# Helix Against Helix: A Minibinder for a Response Regulatory Domain from Hyphomicrobiales

Target, a response regulatory domain-containing protein from Hyphomicrobiales: MPRILVVDDEPLISMMVEDWLTELGCEVVGPVRSVADGIEFATAAALDGAILDIRLGDGDSYPLARALLSRGIPFAFATGQGDGGLEADFENQLILMKPFDFASVQDVVGKLLASQVTP

Binder, the 77-residue starting design: SRPSLDRIFREEDPEKRARLFREYLDYIIERFKKSMSPEEIRQILYELEELIKELFPDDPKMEEALELTREFIKALQ

The predicted pose of the binder on its target:
């Protein structure tokens, strides 16, 4: 059962993504709503992937993304209108555009798991 | 498993669709009641209204869903 970290500070979105990931046969790690609450998961948890909202209440999610990159864990950024572009280091990451639906989450999860590399 | 908004909106029987959507709204309220005030849950339901408009902008069933959501918003204490 793939283990997917979810980081998003909007409770409805987190609930919906969690429900969809469960329907897809994934185990959800978290969900958490902040960089501070997510950093231990991003640095130490057993993960097959992650979905990270770019904007969180305590800052952007780039510290989480850097931790995941250093571990070779694939992830997608969740982004909405007005979030601006990604930093150059992350221009090649998968993007999940808000508003989400089941099909878009299914597609991103499929791509995340296909890019998974045995460490 | 709990039906998604997509599945609810594909349901063609209006009575079954309304029942599924009321169950979905109940699920949201019960999910957050343990950690949120009624006012915070009302904000969640306002966000759900906006999400429904964005996901189903041309679907005639959208207004039915919005009306049910507004009933639940008004019933929160």
């Amino acid at each position: 059962m793939p283990r997917i970290l979810v980081v998003d500070d909007e409770p409805l979105i987190s609930m919906m993504v969690e429900d969809w990931l469960t329907e897809l046969g994934c185990e959800v790690v978290g969900p958490v709503r902040s960089v501070a609450d997510g950093i231990e998961f991003a640095t130490a948890a057993a993960l097959d992937g992650a979905i990270l909202d770019i904007r969180l209440g305590d800052g952007d999610s780039y510290p989480l993304a850097r931790a995941l990159l250093s571990r070779g864990i694939p992830f997608a950024f969740a982004t909405g209108q007005g979030d601006g572009g990604l930093e150059a280091d992350f221009e090649n990451q998968l993007i999940l555009m808000k508003p989400f639906d089941f099909a878009s989450v299914q597609d991103v999860v499929g791509k995340l798991l296909a890019s998974q590399v045995t460490p | 498993s709990r039906p998604s908004l997509d599945r609810i909106f594909r349901e063609e029987d209006p009575e079954k669709r309304a029942r599924l959507f009321r169950e979905y709204l109940d699920y949201i309220i019960e999910r957050f009641k343990k950690s949120m005030s009624p006012e915070e849950i009302r904000q969640i339901l306002y966000e759900l209204e906006e999400l429904i408009k964005e996901l189903f902008p041309d679907d005639p069933k959208m207004e039915e869903a919005l009306e049910l959501t507004r009933e639940f918003i008004k019933a929160l204490q």

The structures and binding effects described here are all computed predictions; none has been measured.

## The site

The binder sits against a target helix that offers Pro11, Leu12, Met15 and Met16 as greasy surface, with the acids Glu18, Asp19 and Glu23 and the aromatic Trp20 close by. Next to this helix lie loop residues, among them Pro99, Phe100 and Asp101, followed by Phe102.

In the starting design, binder helix 2 covers target Met15 with Tyr27, Ile28, Arg31 and Phe32. Tyr27 also hydrogen-bonds to target Asp19, Arg31 forms a salt bridge with target Glu18, and Phe32 reaches target Pro11, as does Met36 in the loop that follows. From binder helix 3, Ile44 and Leu48 cover target Leu12, Leu51 meets target Met16, and Glu54 and Leu55 rest on target Pro99.

## Trial 1: Met for Ile28, Asp for Phe32, Leu for Glu47, Trp for Glu54

On binder helix 2, methionine in place of Ile28 changes a contact with target Met15, and aspartate in place of Phe32 changes one with target Pro11 and Met15. On helix 3, leucine replaces Glu47, which only grazes target Leu12, and tryptophan replaces Glu54, which lies on target Pro99.

The variant is much less likely to bind, by the model, and the starting design remains the current lead. No reliable placement emerges, so there are no new contacts to read. A charged aspartate where an aromatic ring met greasy surface is a plausible cause, but the four substitutions cannot be separated.

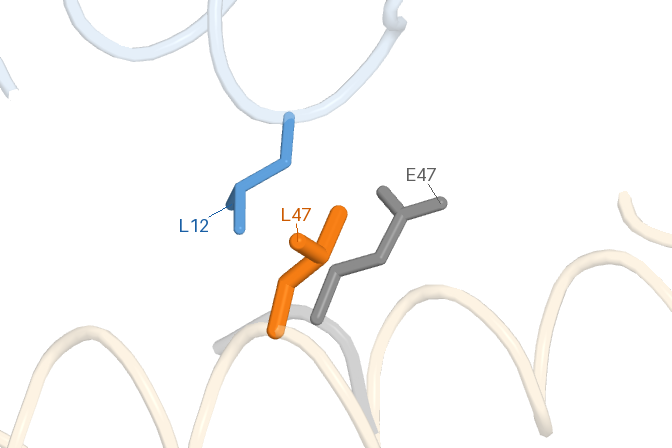
Leucine in place of binder Glu47, laid onto the earlier design's pose, with the old side chain gray, the new one orange and target Leu12 blue. Throughout, dashed lines are the polar contacts of just the one model drawn; the text goes by what most predictions agree on, which may be fewer bonds.

## Trial 2: Thr for Ser4, Phe for Tyr24, Asp for Leu48, Ala for Glu54

Threonine in place of Ser4 alters a light touch on target Trp20, and phenylalanine in place of Tyr24 a light touch on Met15 and Met16. Aspartate in place of Leu48 changes a firm contact with target Leu12, while alanine in place of Glu54 shortens the side chain resting on target Pro99.

Predicted affinity is much lower, and the current lead stands. Again the model finds no dependable arrangement. Aspartate facing target Leu12 probably hurts, since a charge gains little from a greasy neighbor, though no single substitution is isolated.

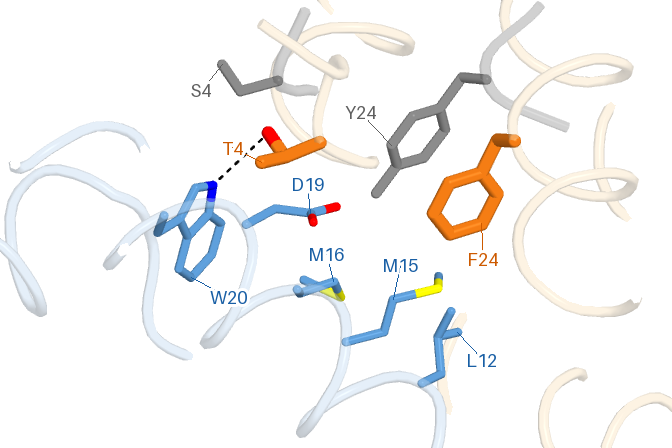
Phenylalanine in place of binder Tyr24 and threonine in place of Ser4, near target Met15, Met16 and Trp20.

## Trial 3: Met for Leu48, Asp for Glu54

This trial puts methionine in place of Leu48, the helix 3 residue on target Leu12, and aspartate in place of Glu54, the residue on target Pro99.

The pair is computed to be unfavorable, and the current lead is kept. Met48 still covers target Leu12, but Asp54 now only grazes Pro99. The shorter acid may reach less well, yet the trial cannot say which substitution costs more.

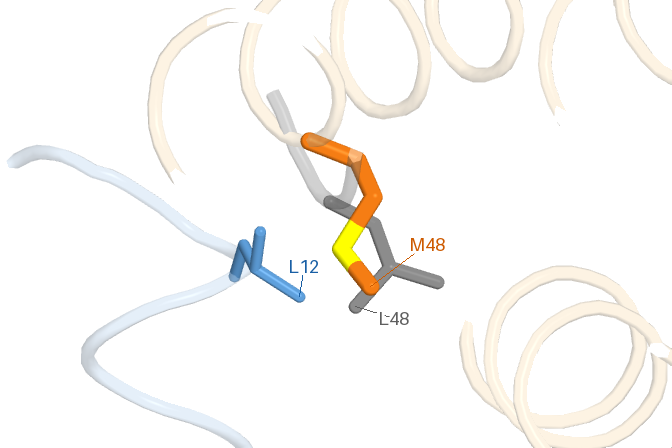
Methionine in place of binder Leu48, beside target Leu12.

## Trial 4: Met for Phe32

A single substitution puts methionine in place of Phe32, whose ring lies on target Pro11 and Met15.

The variant is less likely to bind, by the model, and is not carried forward. Met32 keeps both contacts, while others shift: binder Asp6 meets target Phe102, Arg7 forms a salt bridge with target Glu23, and Leu51 reaches Leu12, but Ile44 leaves Leu12 and Leu55 leaves Pro99. The likely loss is the aromatic ring itself, which a flexible chain does not replace.

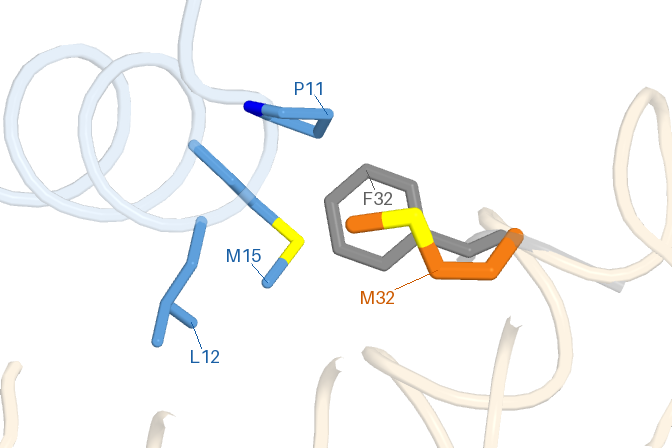
Methionine in place of binder Phe32, beside target Pro11, Leu12 and Met15.

## Trial 5: Gln for Tyr24, Val for Glu54

Glutamine in place of Tyr24 removes a ring that lightly touches target Met15 and Met16. Valine in place of Glu54 swaps an acid on target Pro99 for a small greasy side chain.

The outcome is computed to be strongly unfavorable, so the current lead is unchanged. With no trustworthy placement, the contacts explain nothing directly. Losing an aromatic side chain beside two methionines may contribute, but the effect of Val54 is mixed in.

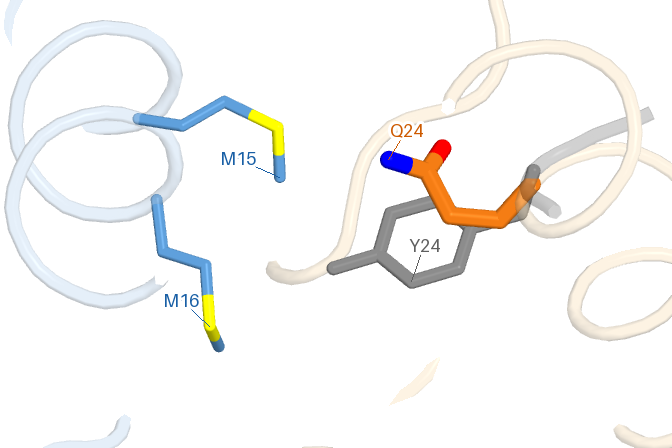
Glutamine in place of binder Tyr24, laid onto the earlier design's pose, near target Met15 and Met16.

## Trial 6: His for Asp6, Gln for Arg7, Val for Ile41, Pro for Glu63

On binder helix 1, histidine in place of Asp6 changes a residue that grazes target Asp101 and Phe102, and glutamine in place of Arg7 changes one with no steady contact. Valine in place of Ile41 and proline in place of Glu63 both fall at positions that do not steadily touch the target.

Predicted affinity is higher, and this variant becomes the current lead. His6 hydrogen-bonds to target Glu23 and lies on Phe102, while Gln7 also rests on Glu23. Ser4 gains a hydrogen bond to Glu23, Tyr24 settles on Met15, and Leu51 reaches Leu12. In exchange, Tyr27 loses its hydrogen bond to Asp19, and Leu55 leaves Pro99. Removing a binder acid from an acidic neighborhood is a reasonable explanation, although the four substitutions share the credit.

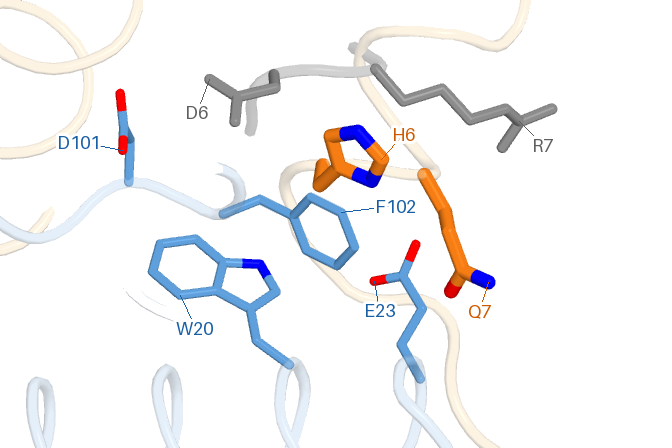
Histidine in place of binder Asp6 and glutamine in place of Arg7, near target Trp20, Glu23, Asp101 and Phe102.

## Trial 7: Tyr for Leu48

Tyrosine in place of Leu48 tests a larger, partly polar side chain against target Leu12.

By the model, this substitution is less likely to bind, and the current lead stays. Tyr48 still covers Leu12, so the contact survives. Its extra bulk or its hydroxyl may suit this greasy spot less well than leucine does.

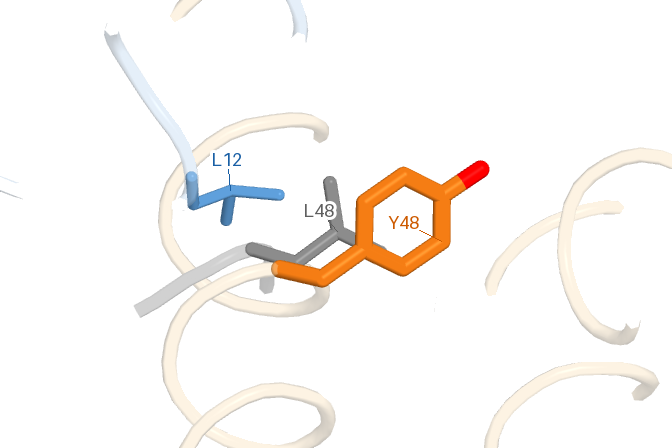
Tyrosine in place of binder Leu48, beside target Leu12.

## Trial 8: Met for Leu5, His for Gln7, Trp for Tyr24, Met for Leu55

Methionine in place of Leu5 alters a slight touch on target Met16, and histidine in place of Gln7 a contact with target Glu23. Tryptophan in place of Tyr24 enlarges the ring on target Met15, and methionine in place of Leu55 changes a side chain now lying on target Trp20 and Asp101.

The combination is computed to be unfavorable and is set aside. Several contacts nevertheless grow: Met5 covers Met16, His7 hydrogen-bonds to Glu23, Met55 adds Met16, Tyr27 hydrogen-bonds to Asp19, and Arg31 pairs with Asp19. Against that, Trp24 only skims Met15, and His6 loses its hydrogen bond to Glu23. The contacts do not clearly explain the result.

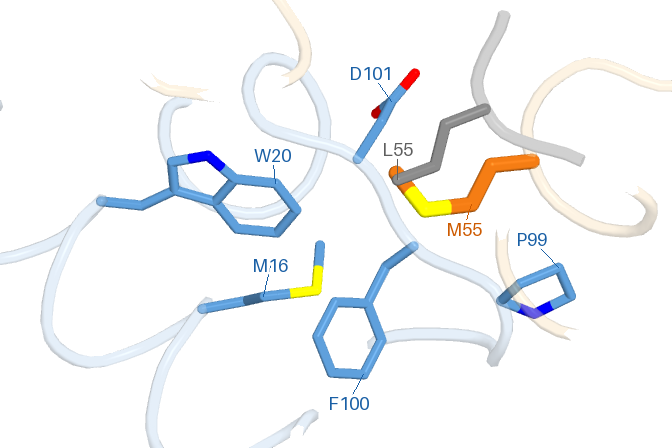
Methionine in place of binder Leu55, near target Met16, Trp20, Pro99, Phe100 and Asp101.

## Trial 9: Ala for Ile28

Alanine in place of Ile28 trims a branched side chain on helix 2 that lies against target Met15.

The smaller residue is more likely to bind, by the model, and its variant is the new current lead. Ala28 still touches Met15, and binder Ser4 now rests on target Asp19. Less crowding where the two helices meet is the probable benefit.

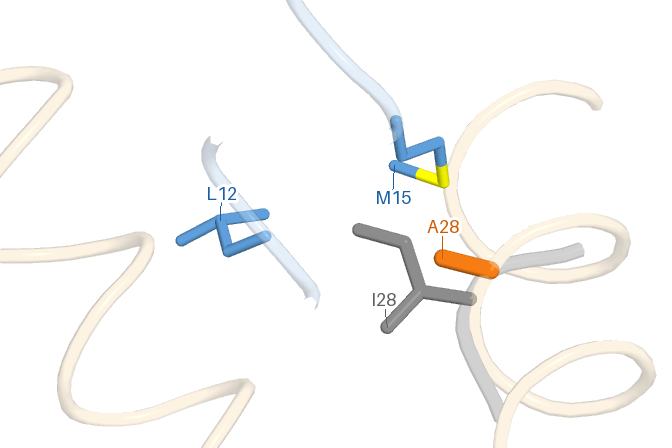
Alanine in place of binder Ile28, beside target Leu12 and Met15.

## Trial 10: Val for Leu51, Tyr for Phe56

Valine in place of Leu51 shortens a helix 3 side chain that covers target Leu12 and Met16. Tyrosine in place of Phe56 adds a hydroxyl at a loop position with no steady target contact.

Predicted affinity is higher again, and the current lead now includes both changes. Val51 keeps Met16 but gives up Leu12, which binder Ile44 takes over. The smaller valine may make room for that exchange; what Tyr56 adds cannot be told from the contacts.

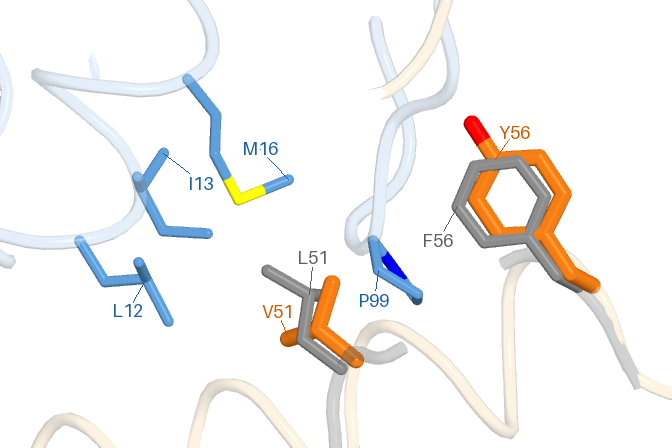
Valine in place of binder Leu51 and tyrosine in place of Phe56, near target Leu12, Ile13, Met16 and Pro99.

## Trial 11: Glu for Ala28

Glutamate in place of Ala28 places a longer, negatively charged side chain at the helix 2 position touching target Met15.

The substitution is much less likely to bind, by the model, and the current lead holds. Glu28 still contacts Met15 but comes near target Glu18, which carries the same charge. Arg2 hydrogen-bonds to the backbone of Met15, the backbone of Leu5 hydrogen-bonds to Asp19, and Leu48 reaches Met15, yet His6 loses Glu23 and Phe102, and Gln7 loses Glu23. Repulsion between the two acids is the likely reason.

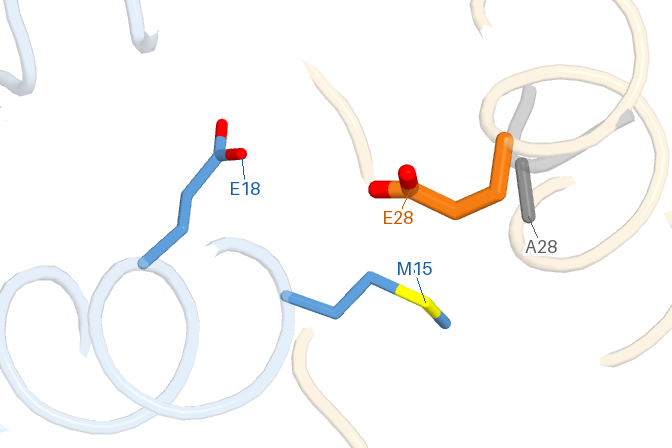
Glutamate in place of binder Ala28, with the old binder laid onto the new pose, near target Met15 and Glu18.

## Trial 12: Val for Pro3, Ile for Tyr24, Gln for Arg31, Ile for Leu55

Valine in place of Pro3 changes a residue that grazes target Asp19, and isoleucine in place of Tyr24 removes a ring from target Met15. Glutamine in place of Arg31 affects both a contact with Met15 and a salt bridge with Glu18. Isoleucine in place of Leu55 reshapes a side chain on target Trp20 and Asp101.

Together these are computed to be unfavorable, leaving the current lead in place. Ile24 has no steady contact, and Gln31 keeps Met15 without the salt bridge. Val3 still grazes Asp19, and Ile55 adds Phe100 to its contacts. Loss of positive charge near Glu18 may weigh against the variant, but it is not isolated.

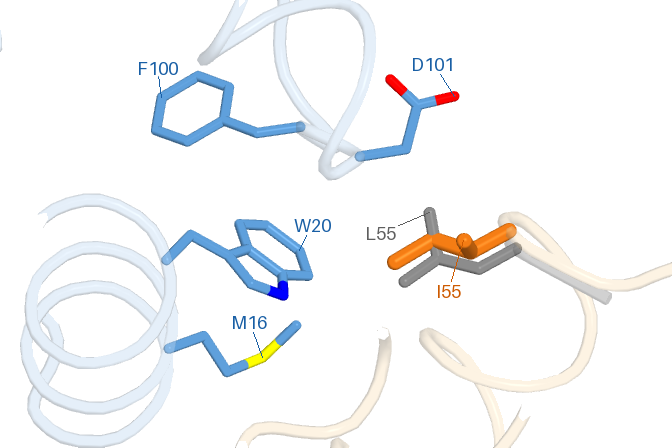
Isoleucine in place of binder Leu55, near target Met16, Trp20, Phe100 and Asp101.

## Trial 13: Lys for Arg2

Lysine in place of Arg2 exchanges one positive side chain for another at a loop position that forms a salt bridge with target Asp19.

The model sees essentially no change, and the current lead is retained. Lys2 keeps the salt bridge, which suggests that charge matters more here than the exact side chain.

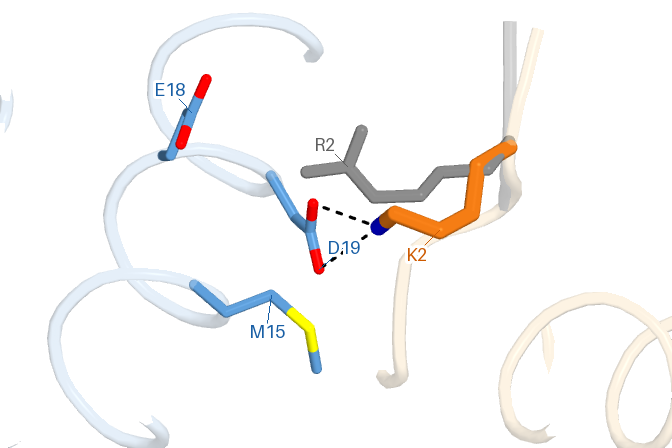
Lysine in place of binder Arg2, near target Met15, Glu18 and Asp19.

## Trial 14: Phe for Tyr27, Gln for Glu47

Phenylalanine in place of Tyr27 removes a hydroxyl but keeps the ring on target Met15. Glutamine in place of Glu47 neutralizes a residue that lightly touches target Leu12.

Predicted affinity is about level, and the current lead does not change. Phe27 remains on Met15, and Gln47 meets Leu12 more firmly. Tyr27 makes no hydrogen bond to the target in the current lead, so its hydroxyl probably has little to lose.

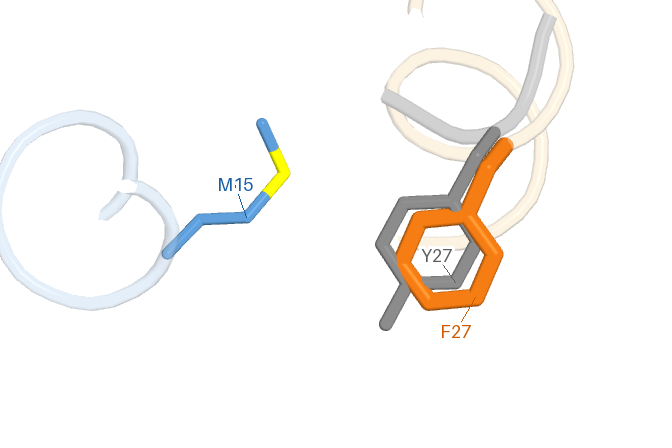
Phenylalanine in place of binder Tyr27, beside target Met15.

## Trial 15: Lys for Arg2, Thr for Leu5, Leu for Gln7, Val for Arg31

Lysine in place of Arg2 returns, now with threonine in place of Leu5, which grazes target Met16 and Trp20. Leucine in place of Gln7 changes the contact with target Glu23, and valine in place of Arg31 the contact with Met15 and the salt bridge with Glu18.

This group is much less likely to bind, by the model, so the current lead remains. Lys2 holds its salt bridge with Asp19 and adds Met15, Thr5 hydrogen-bonds to Trp20, Leu7 still touches Glu23, and Val31 keeps only Met15. Since Lys2 alone is nearly neutral, the loss probably lies with the other changes, perhaps including the missing charge at 31.

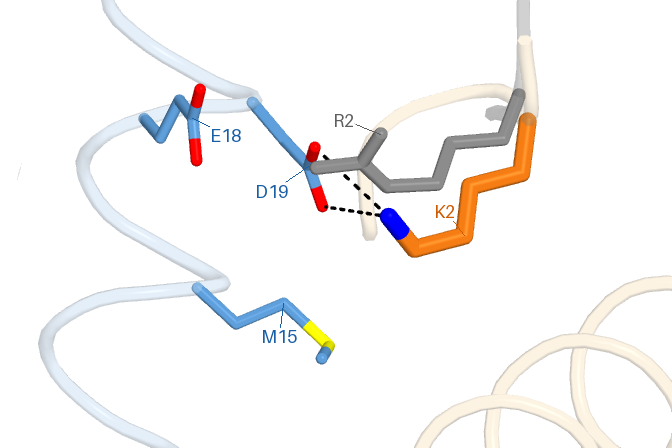
Lysine in place of binder Arg2, near target Met15, Glu18 and Asp19.

## Trial 16: Phe for Met36

Phenylalanine in place of Met36 puts a ring at the loop position on target Pro11.

The substitution is predicted to leave binding about the same, and the current lead is kept. Phe36 covers Pro11 and adds target Arg33, while Val51 gains Leu12 and Ile44 loses it. Either greasy side chain seems able to cover the proline.

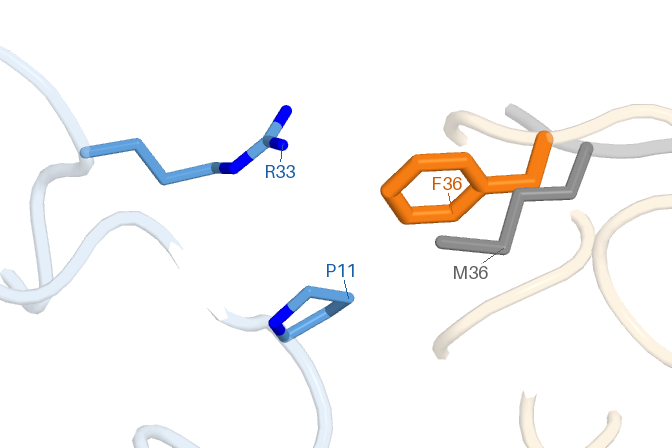
Phenylalanine in place of binder Met36, near target Pro11 and Arg33.

## Trial 17: Gln for Arg2, His for Tyr24, Phe for Arg31, Ala for Glu54

Glutamine in place of Arg2 and phenylalanine in place of Arg31 remove the positive partners of target Asp19 and Glu18. Histidine in place of Tyr24 alters the ring on Met15, and alanine in place of Glu54 shortens the side chain on Pro99.

Predicted affinity is much lower, and the current lead survives. Gln2 still hydrogen-bonds to Asp19, but Phe31 finds no steady contact, His24 only brushes Met15 and Asp19, and Ala54 barely meets Pro99. Removing two positive charges from an acidic surface is a likely contributor, not a proven one.

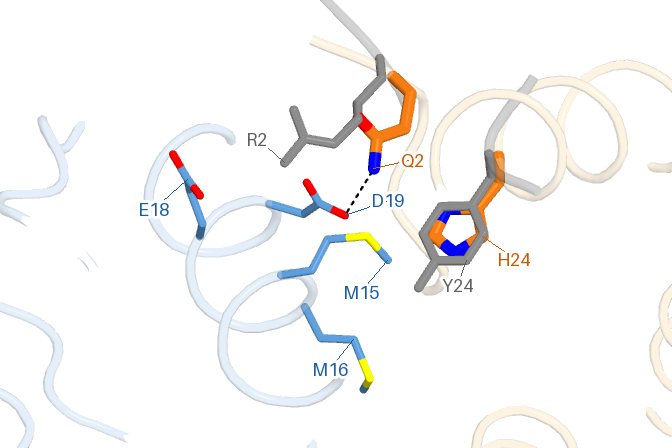
Glutamine in place of binder Arg2 and histidine in place of Tyr24, near target Met15, Met16, Glu18 and Asp19.

## Trial 18: Lys for Arg31

Lysine in place of Arg31 keeps the positive charge at the helix 2 position that touches target Met15 and pairs with Glu18.

The change is computed to be neutral, near enough, and the current lead stays. Lys31 rests on Met15 but shows no salt bridge with Glu18, and Ser4 leaves Asp19. Retained positive charge near the acids may explain why so little is lost.

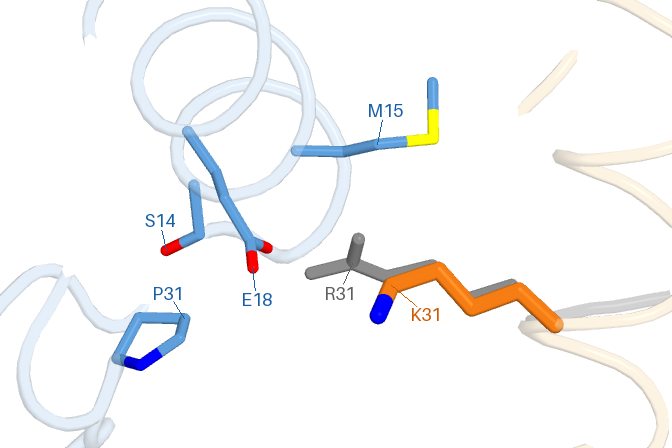
Lysine in place of binder Arg31, near target Ser14, Met15, Glu18 and Pro31.

## Trial 19: Trp for Arg2, Ile for Tyr24, Leu for Phe32, Phe for Leu55

Tryptophan in place of Arg2 affects the salt bridge with target Asp19, and isoleucine in place of Tyr24 the contact with Met15. Leucine in place of Phe32 removes the ring on Pro11 and Met15, and phenylalanine in place of Leu55 enlarges the side chain on Trp20 and Asp101.

The set is computed to be strongly unfavorable and is not adopted. The model gives no placement worth interpreting. Losing a positive charge and two aromatic rings at once may be too much, though the shares are unknown.

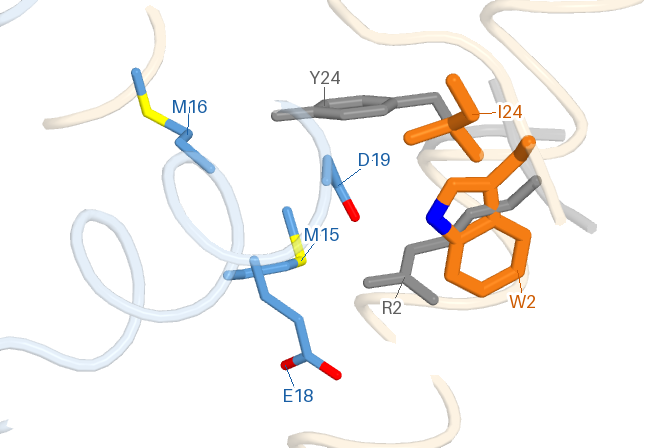
Tryptophan in place of binder Arg2 and isoleucine in place of Tyr24, laid onto the earlier design's pose, near target Met15, Met16, Glu18 and Asp19.

## The best design

The current lead from Trial 10 is the overall best, and by the model it is much more likely to bind than the starting design. It carries His6, Gln7, Ala28, Val41, Val51, Tyr56 and Pro63.

Final binder: SRPSLHQIFREEDPEKRARLFREYLDYAIERFKKSMSPEEVRQILYELEEVIKELYPDDPKMPEALELTREFIKALQ

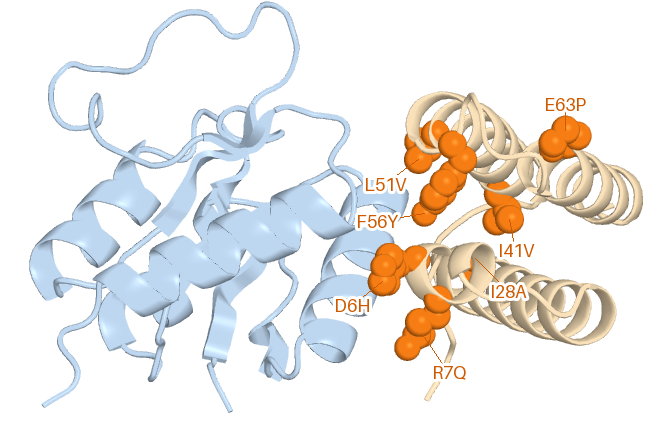
The whole final complex, with the target pale blue, the binder pale orange and the side chains that differ from the start shown as orange spheres.

## What this target wants from a binder

The predictions favor a greasy core edged with positive charge. At binder position 32, phenylalanine over target Pro11 and Met15 is the best choice tried; methionine alone does worse, and aspartate and leucine appear only in losing groups. At 48, leucine suits target Leu12: tyrosine alone does worse, and methionine and aspartate fall in losing groups. Position 36 accepts methionine or phenylalanine over Pro11.

Where helix 2 runs close to target Met15, position 28 wants a small side chain. Alanine improves on isoleucine, while glutamate, near target Glu18, is strongly disfavored. Position 27 appears to need a ring more than a hydroxyl. Tyrosine at 24 is never bettered, but each alternative there is tested alongside other changes.

Facing the target's acids, positions 2 and 31 favor a positive side chain, and arginine and lysine are about equal at each. Uncharged replacements occur only in losing groups, so their individual costs stay uncertain. Near target Glu23, histidine at 6 and glutamine at 7 belong to an improved group, as does valine at 51 beside Met16; none is credited alone. Glutamate at 54 and leucine at 55 are likewise best left in place, on evidence that is always mixed.

The main things to avoid are acids facing the target's greasy or acidic surface, and bulk where the helices meet. Added contacts are not a sufficient guide either: some variants gain them and are still predicted to bind less well.